Engineer: The target is antibiotic biosynthesis monooxygenase from Actinomycetes, possibly one domain of it. The site mixes valines, prolines and aromatic rings with acidic side chains. How does a 90-residue minibinder cover the greasy parts while accommodating the charges?

Target: MTFVQLIDYRTTQPEAVDALLTQWIADSGGERTAVRTRVGRDRHDPQHFVEILEFRSHDDAVRNSALPSTNGIHERFVELCTEPPRFVDLDVFREEQL

Starting binder: NEEEEEYRREIRILEKMIQTLRDQLYVLYIVAKELKKEAKRLKEEGDKEGAEEVAKQLKIVRKMIEKIKAKLQKLYKELFKAFDELEKAQ

The predicted pose of the binder on its target:
Amino acid sequence: MTFVQLIDYRTTQPEAVDALLTQWIADSGGERTAVRTRVGRDRHDPQHFVEILEFRSHDDAVRNSALPSTNGIHERFVELCTEPPRFVDLDVFREEQL
Amino acid sequence: NEEEEEYRREIRILEKMIQTLRDQLYVLYIVAKELKKEAKRLKEEGDKEGAEEVAKQLKIVRKMIEKIKAKLQKLYKELFKAFDELEKAQ
Repeated sequence: MTFVQLIDYRTTQPEAVDALLTQWIADSGGERTAVRTRVGRDRHDPQHFVEILEFRSHDDAVRNSALPSTNGIHERFVELCTEPPRFVDLDVFREEQL
Repeated sequence: NEEEEEYRREIRILEKMIQTLRDQLYVLYIVAKELKKEAKRLKEEGDKEGAEEVAKQLKIVRKMIEKIKAKLQKLYKELFKAFDELEKAQ
């Protein structure tokens, strides 16, 4: 069952956060279980962002979260946030092609 | 089967424990960042005693961070073992 993690965060340094995403993509290659990621900025709040990570399963998301490459960026990511980021974990139970 | 269900319950418990500790850790990272900023500001203002007080608080927070990171490492090991056992039970 497809699994999606939303990372809801706020930062004044979005380019530094983007650099961490680029670093994670480079460091986690071959090991990562995420199949897709997208980052959007809140149209009504320029400091508010949501990253949308997609996995083939919940087990894959858990394995990905335990990777040294994933854990290696967590402290820096949180330091770039103005408040603790919020993680929302979703079991995708309906998907449609429109 | 019953064995598969037991391991799935163990995994769910470990995941909740890990999530709780990560939430605490992320709060502590922010607190440490703010204490670093406060210590720097007090030092720049010439408040040596205030800066030393904040530095003591930061040291305590950093020790808490290291303890949580060590516990997380142990829980991740238990989690991977539980995944391996679940796979054998399937």

Analyst: All structures and binding outcomes here are computed, not measured. The binder's first helix lies mainly against target His74 to Phe87, and its second against target Asp59 to Ala66. Each variant is compared with the reference, the best design so far.

Engineer: Rate Tyr29→Trp as a change to binding.

Analyst: Harmful, most likely. Tyr29, in the first helix, rests against target Glu75 and Val78. With tryptophan the binder has no reliable placement, so crowding by the larger ring is only a guess.

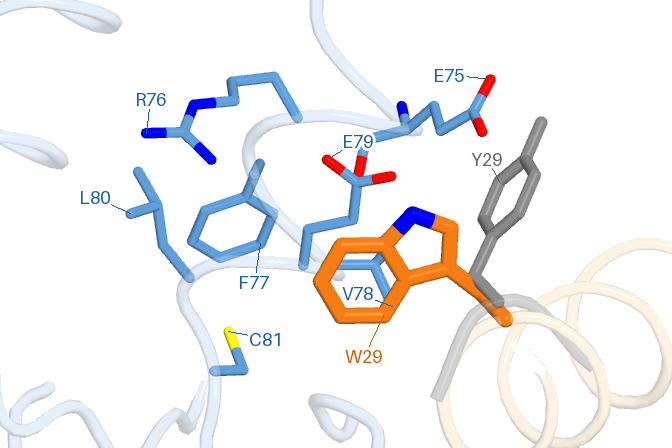
Tyr29→Trp overlaid on the earlier pose near target Glu75 and Val78, with the old side chain gray, the new orange and target residues blue. Dashes in these pictures mark polar contacts in a single prediction; a bond that most other predictions lack is treated as absent in the text.

Engineer: Would Arg22→Lys + Lys33→Pro be preferred over the reference?

Analyst: No, the reference is predicted to bind far better. Binder Arg22 only grazes the target, but Lys33 hydrogen-bonds to the backbone of target Glu79 and Cys81. The variant's pose is uncertain. Proline cannot donate those bonds and disrupts helices, making it the likelier cause, though neither substitution is isolated.

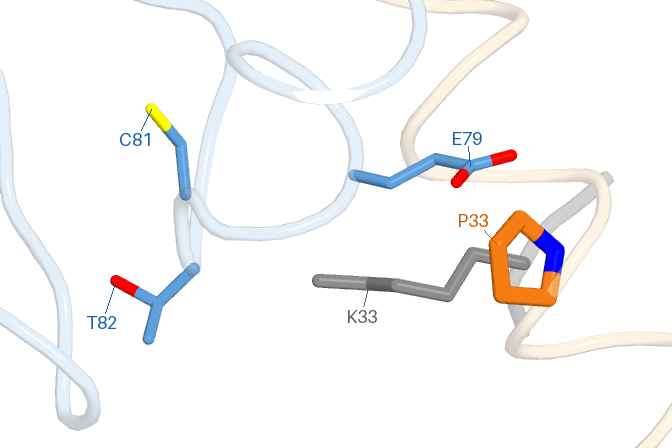
Lys33→Pro overlaid on the earlier pose, beside target Glu79, Cys81 and Thr82.

Engineer: Is Tyr29→Lys harmful or helpful?

Analyst: Harmful, by prediction. Lysine might seem a partner for target Glu75, but no dependable pose emerges. A flexible, charged chain presumably covers target Val78 less well than the ring.

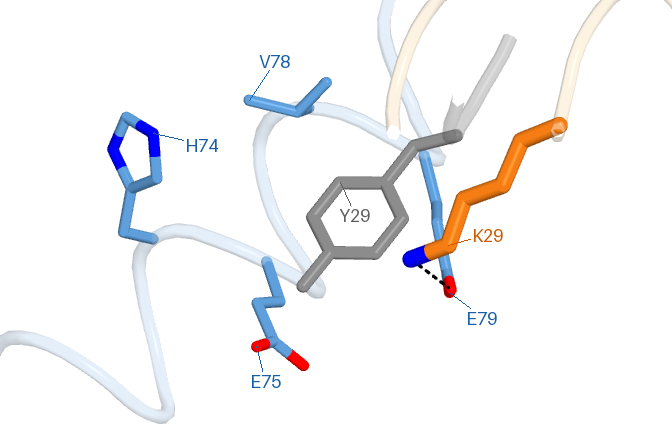
Tyr29→Lys near target His74, Glu75, Val78 and Glu79.

Engineer: Does Glu15→Asp + Phe80→Leu improve complementarity?

Analyst: Yes, predicted binding improves greatly, making this the reference. Binder Asp15 still touches target Val62. On the second helix, Leu80 keeps phenylalanine's contact with target Ala66 and adds Leu67, while binder Gln73 gains a hydrogen bond to target Asn71. Leucine may let the helix settle better, but the credit belongs to the pair.

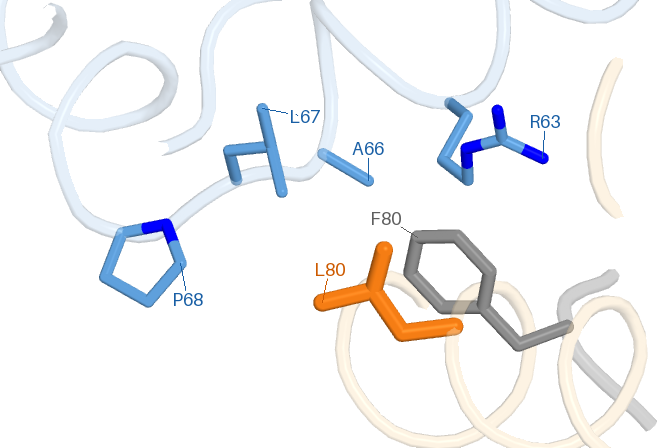
Phe80→Leu beside target Arg63, Ala66, Leu67 and Pro68.

Engineer: Would an Ile30→Phe variant lose grip?

Analyst: No, its modelled grip stays about the same, so isoleucine remains. The ring keeps target Glu83 and Pro84 and trades Val78 for Thr82. This loop seems to accept extra bulk without rewarding it.

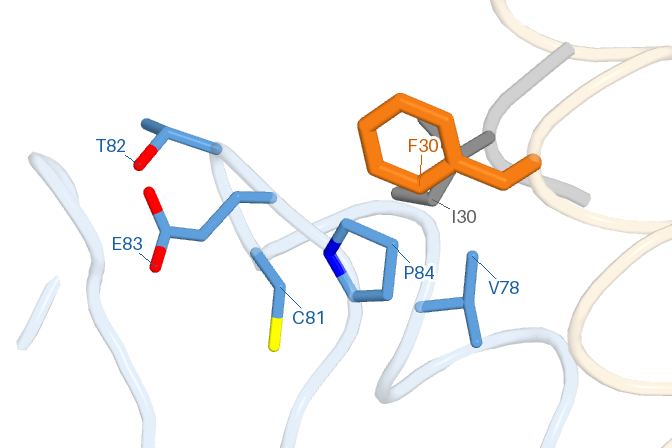
Ile30→Phe among target Val78, Thr82, Glu83 and Pro84.

Engineer: How would you rate Leu80→Lys?

Analyst: Very harmful, most likely. Lysine leaves target Ala66 and Leu67 for Pro68, and the binder's hydrogen bond to target Asn71 disappears. A charged tip probably suits this nonpolar patch poorly.

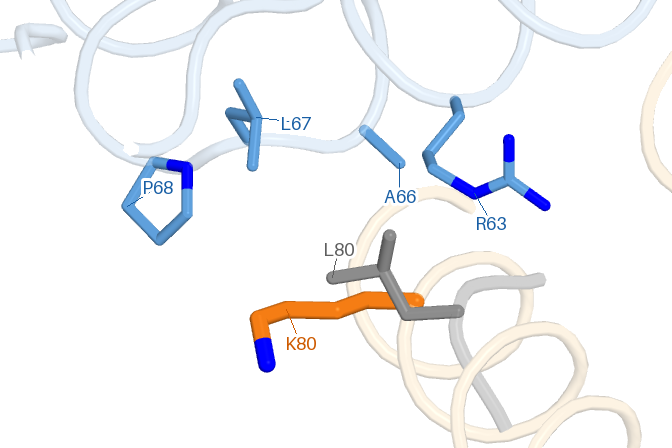
Leu80→Lys near target Ala66, Leu67 and Pro68.

Engineer: Would Tyr26→Leu be preferred for engaging the target?

Analyst: No, neither is predicted to bind better, and tyrosine stays. Its ring spans target His74, Val78 and Phe87, whereas leucine reaches only Val78. The contacts do not explain why that loss is tolerated.

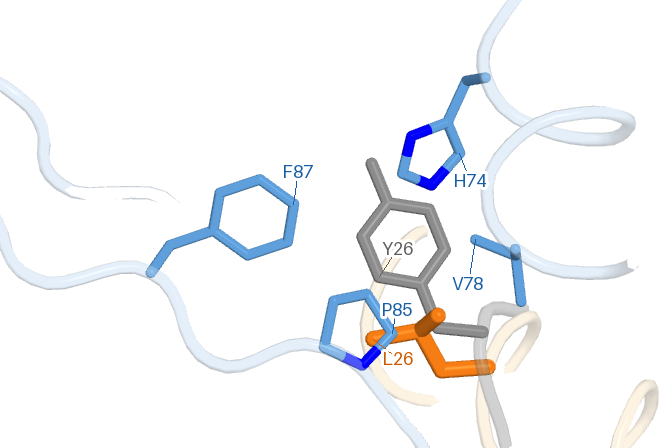
Tyr26→Leu facing target His74, Val78, Pro85 and Phe87.

Engineer: Does Glu87→Asp help or harm?

Analyst: It is expected to harm. Both acids, near the end of the binder's second helix, form a salt bridge with target Arg63, so the contacts offer no explanation. Aspartate's shorter reach or weaker helix preference might matter.

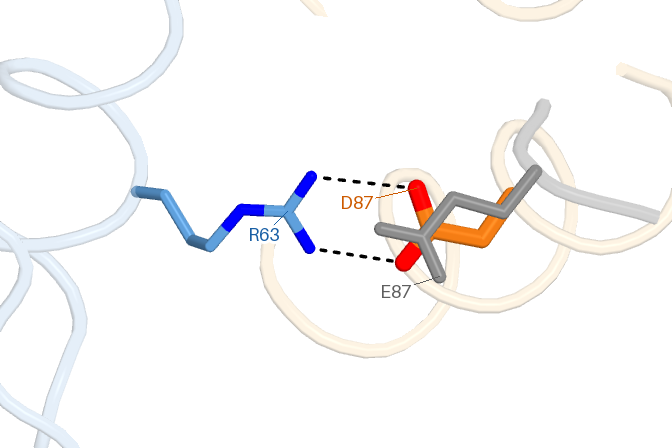
Glu87→Asp beside target Arg63.

Engineer: Does Leu25→Thr + Phe83→Glu make a better fit?

Analyst: No, computed binding worsens. Binder position 25 has no lasting target contact either way. Binder Phe83 lies against target Asp59, Val62 and Arg63. Glutamate gains a hydrogen bond to target His58, but leaves Val62 and Arg63 and puts negative charge beside Asp59. Repulsion and lost packing are plausible causes, though threonine may also weaken the helix.

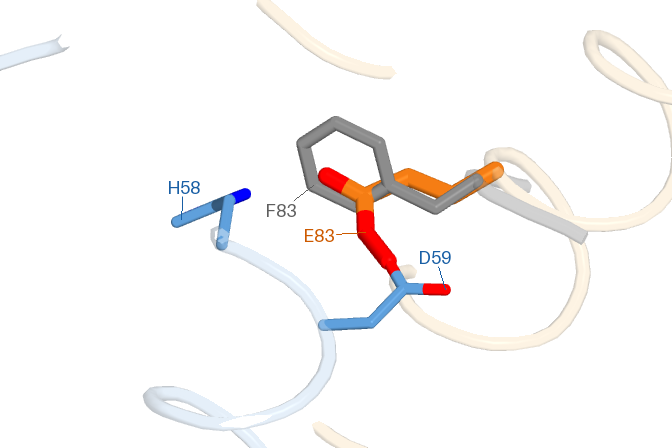
Phe83→Glu by target His58 and Asp59, with the old binder overlaid on the new pose.

Engineer: Would Tyr29→Phe + Phe83→Gln loosen the binder's hold?

Analyst: Yes, its predicted grip loosens. Binder Phe29 keeps tyrosine's contacts with target His74, Glu75 and Val78. Binder Gln83 hydrogen-bonds to target His58 and Asp59 but gives up Val62 and Arg63. Even without added charge, losing that ring may be costly, although the missing hydroxyl at position 29 could contribute.

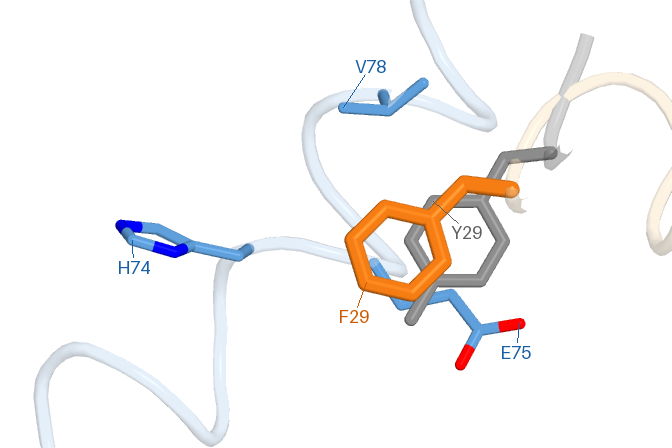
Tyr29→Phe against target His74, Glu75 and Val78.

Engineer: What is your rating of Lys69→Ile + Lys77→Ala?

Analyst: Most likely detrimental. Binder Ile69 touches target Glu75 but cannot make lysine's salt bridge, and position 77 has no persistent contact before or after. Binder Ile30 also slips off target Val78 and Glu83, so the lost bridge may not be the whole cause.

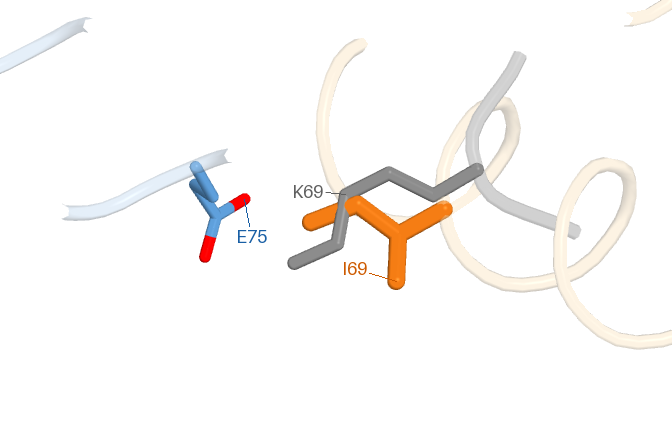
Lys69→Ile beside target Glu75.

Engineer: Would you choose Tyr29→His over the reference?

Analyst: No, the reference binds better in the prediction. Histidine hydrogen-bonds to target Glu75 but loses tyrosine's packing on His74, Glu75 and Val78. Binder Tyr26 and Ile30 leave that valine too. Together with tryptophan and lysine, this suggests that the position needs a nonpolar face of about tyrosine's size.

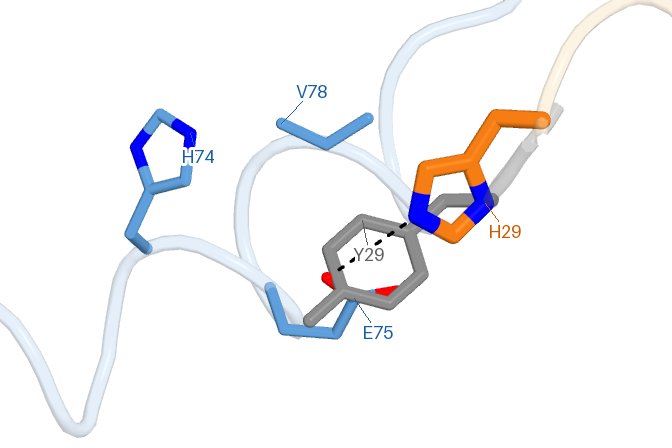
Tyr29→His near target His74, Glu75 and Val78.

Engineer: Is Glu87→Gln helpful or harmful?

Analyst: Harmful, the predictions suggest. The neutral amide loses the salt bridge to target Arg63 and finds no stable replacement. Since aspartate also falls short, both charge and length may count here.

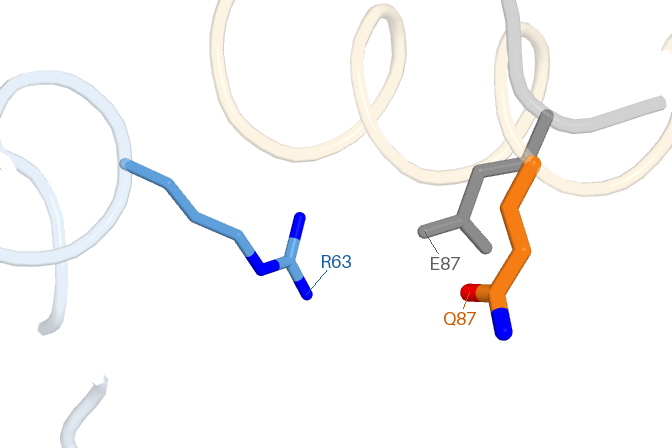
Glu87→Gln near target Arg63.

Engineer: Does Phe83→Tyr improve complementarity?

Analyst: Yes, modelled binding improves, and this becomes the reference. Tyrosine leaves target Val62 and Arg63, packs against His58 and Asp59, and hydrogen-bonds to His58. Binder Asp15 now bonds to that histidine too, and binder Arg62 replaces Lys69 as the partner of target Glu75. Glutamate and glutamine at position 83 also bond to His58, so the advantage probably lies in combining that bond with a ring.

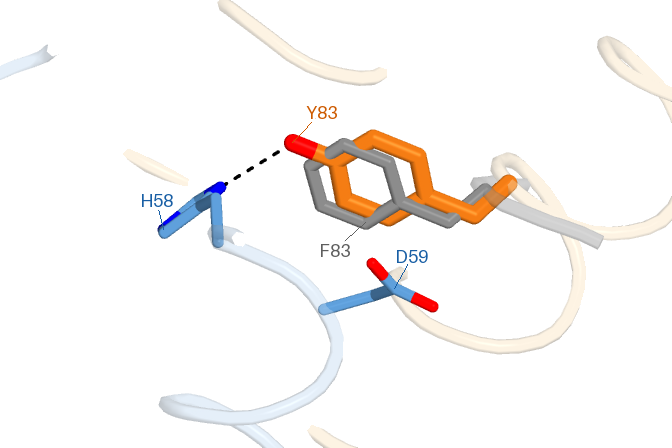
Phe83→Tyr by target His58 and Asp59, with the old binder overlaid on the new pose.

Engineer: Would Arg22→Lys + Ile30→Val cost the binder its grip?

Analyst: No, its expected grip is about unchanged, and the reference stands. Binder Arg22 now lies on target Phe87 and forms a salt bridge with Asp89, whereas lysine merely brushes Ser65. Binder Val30 keeps target Pro84 but loses Val78. Why these losses cost so little is unclear.

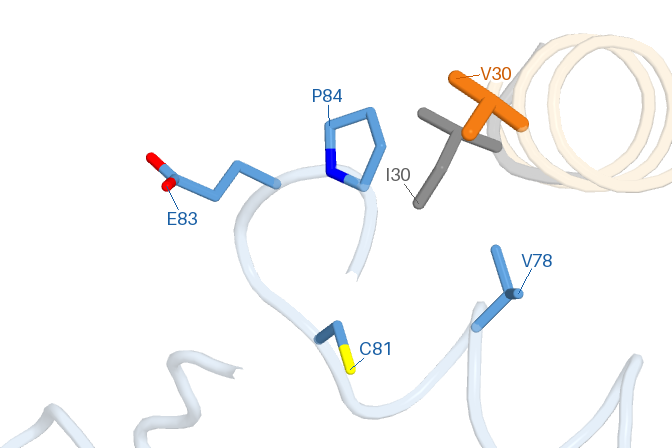
Ile30→Val near target Val78, Cys81, Glu83 and Pro84.

Engineer: Rate Tyr26→Phe + Ile30→Met.

Analyst: Beneficial, most likely, so both are kept. Binder Phe26 retains target His74, Val78 and Phe87 and adds Pro85. Binder Met30 retains target Val78 and Pro84 and adds Cys81 and Glu83. Flexible methionine may follow the loop more closely while phenylalanine fits the nonpolar surface beside it, but their contributions cannot be separated.

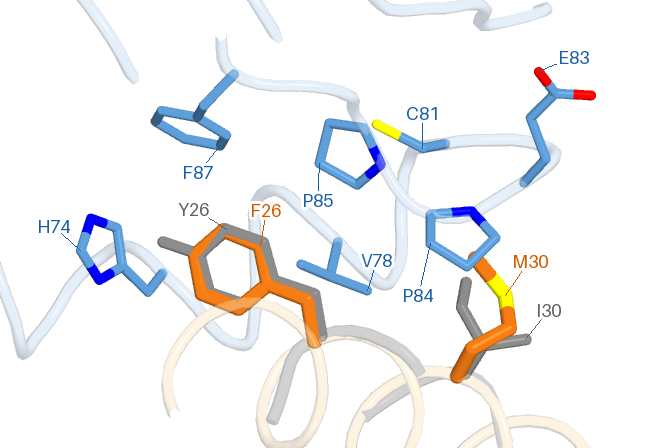
Tyr26→Phe + Ile30→Met against target His74, Val78, Cys81, Pro84, Pro85 and Phe87.

Engineer: Which design is best overall?

Analyst: That one, carrying Glu15→Asp + Tyr26→Phe + Ile30→Met + Phe80→Leu + Phe83→Tyr. It has a confidently modelled interface and is predicted to bind far better than the start.

Final binder: NEEEEEYRREIRILDKMIQTLRDQLFVLYMVAKELKKEAKRLKEEGDKEGAEEVAKQLKIVRKMIEKIKAKLQKLYKELLKAYDELEKAQ

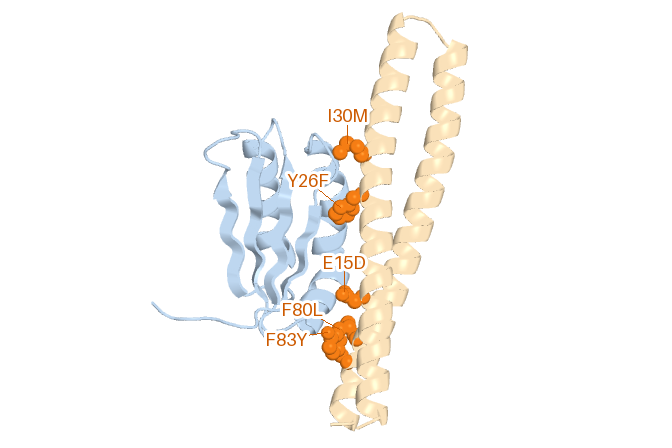
The whole final complex, with the target pale blue, the binder pale orange and side chains that differ from the start as orange spheres.

Engineer: What does this target want from a binder?

Analyst: The predictions favor nonpolar cover around target Val78 and the nearby prolines, supplied by binder Phe26, Tyr29 and Met30. Positions 26 and 30 tolerate some variety, while no variant replacing Tyr29 matches its reference. On the second helix, they favor binder Tyr76, Leu79 and Leu80 gathered around target Val62, and Tyr83 offering both a ring and a hydrogen bond to target His58, which binder Asp15 also engages.

Around that packing, binder Lys33 bonds to the target backbone, and binder Arg22, Lys36 and Arg62 pair with target Asp89, Glu79 and Glu75 respectively, though the Arg22 bridge appears dispensable. The predictions argue against lysine at binder positions 29 or 80, shortening or neutralizing binder Glu87 and, less certainly, proline in the first helix. They also disfavor giving up a well-packed ring to gain a hydrogen bond.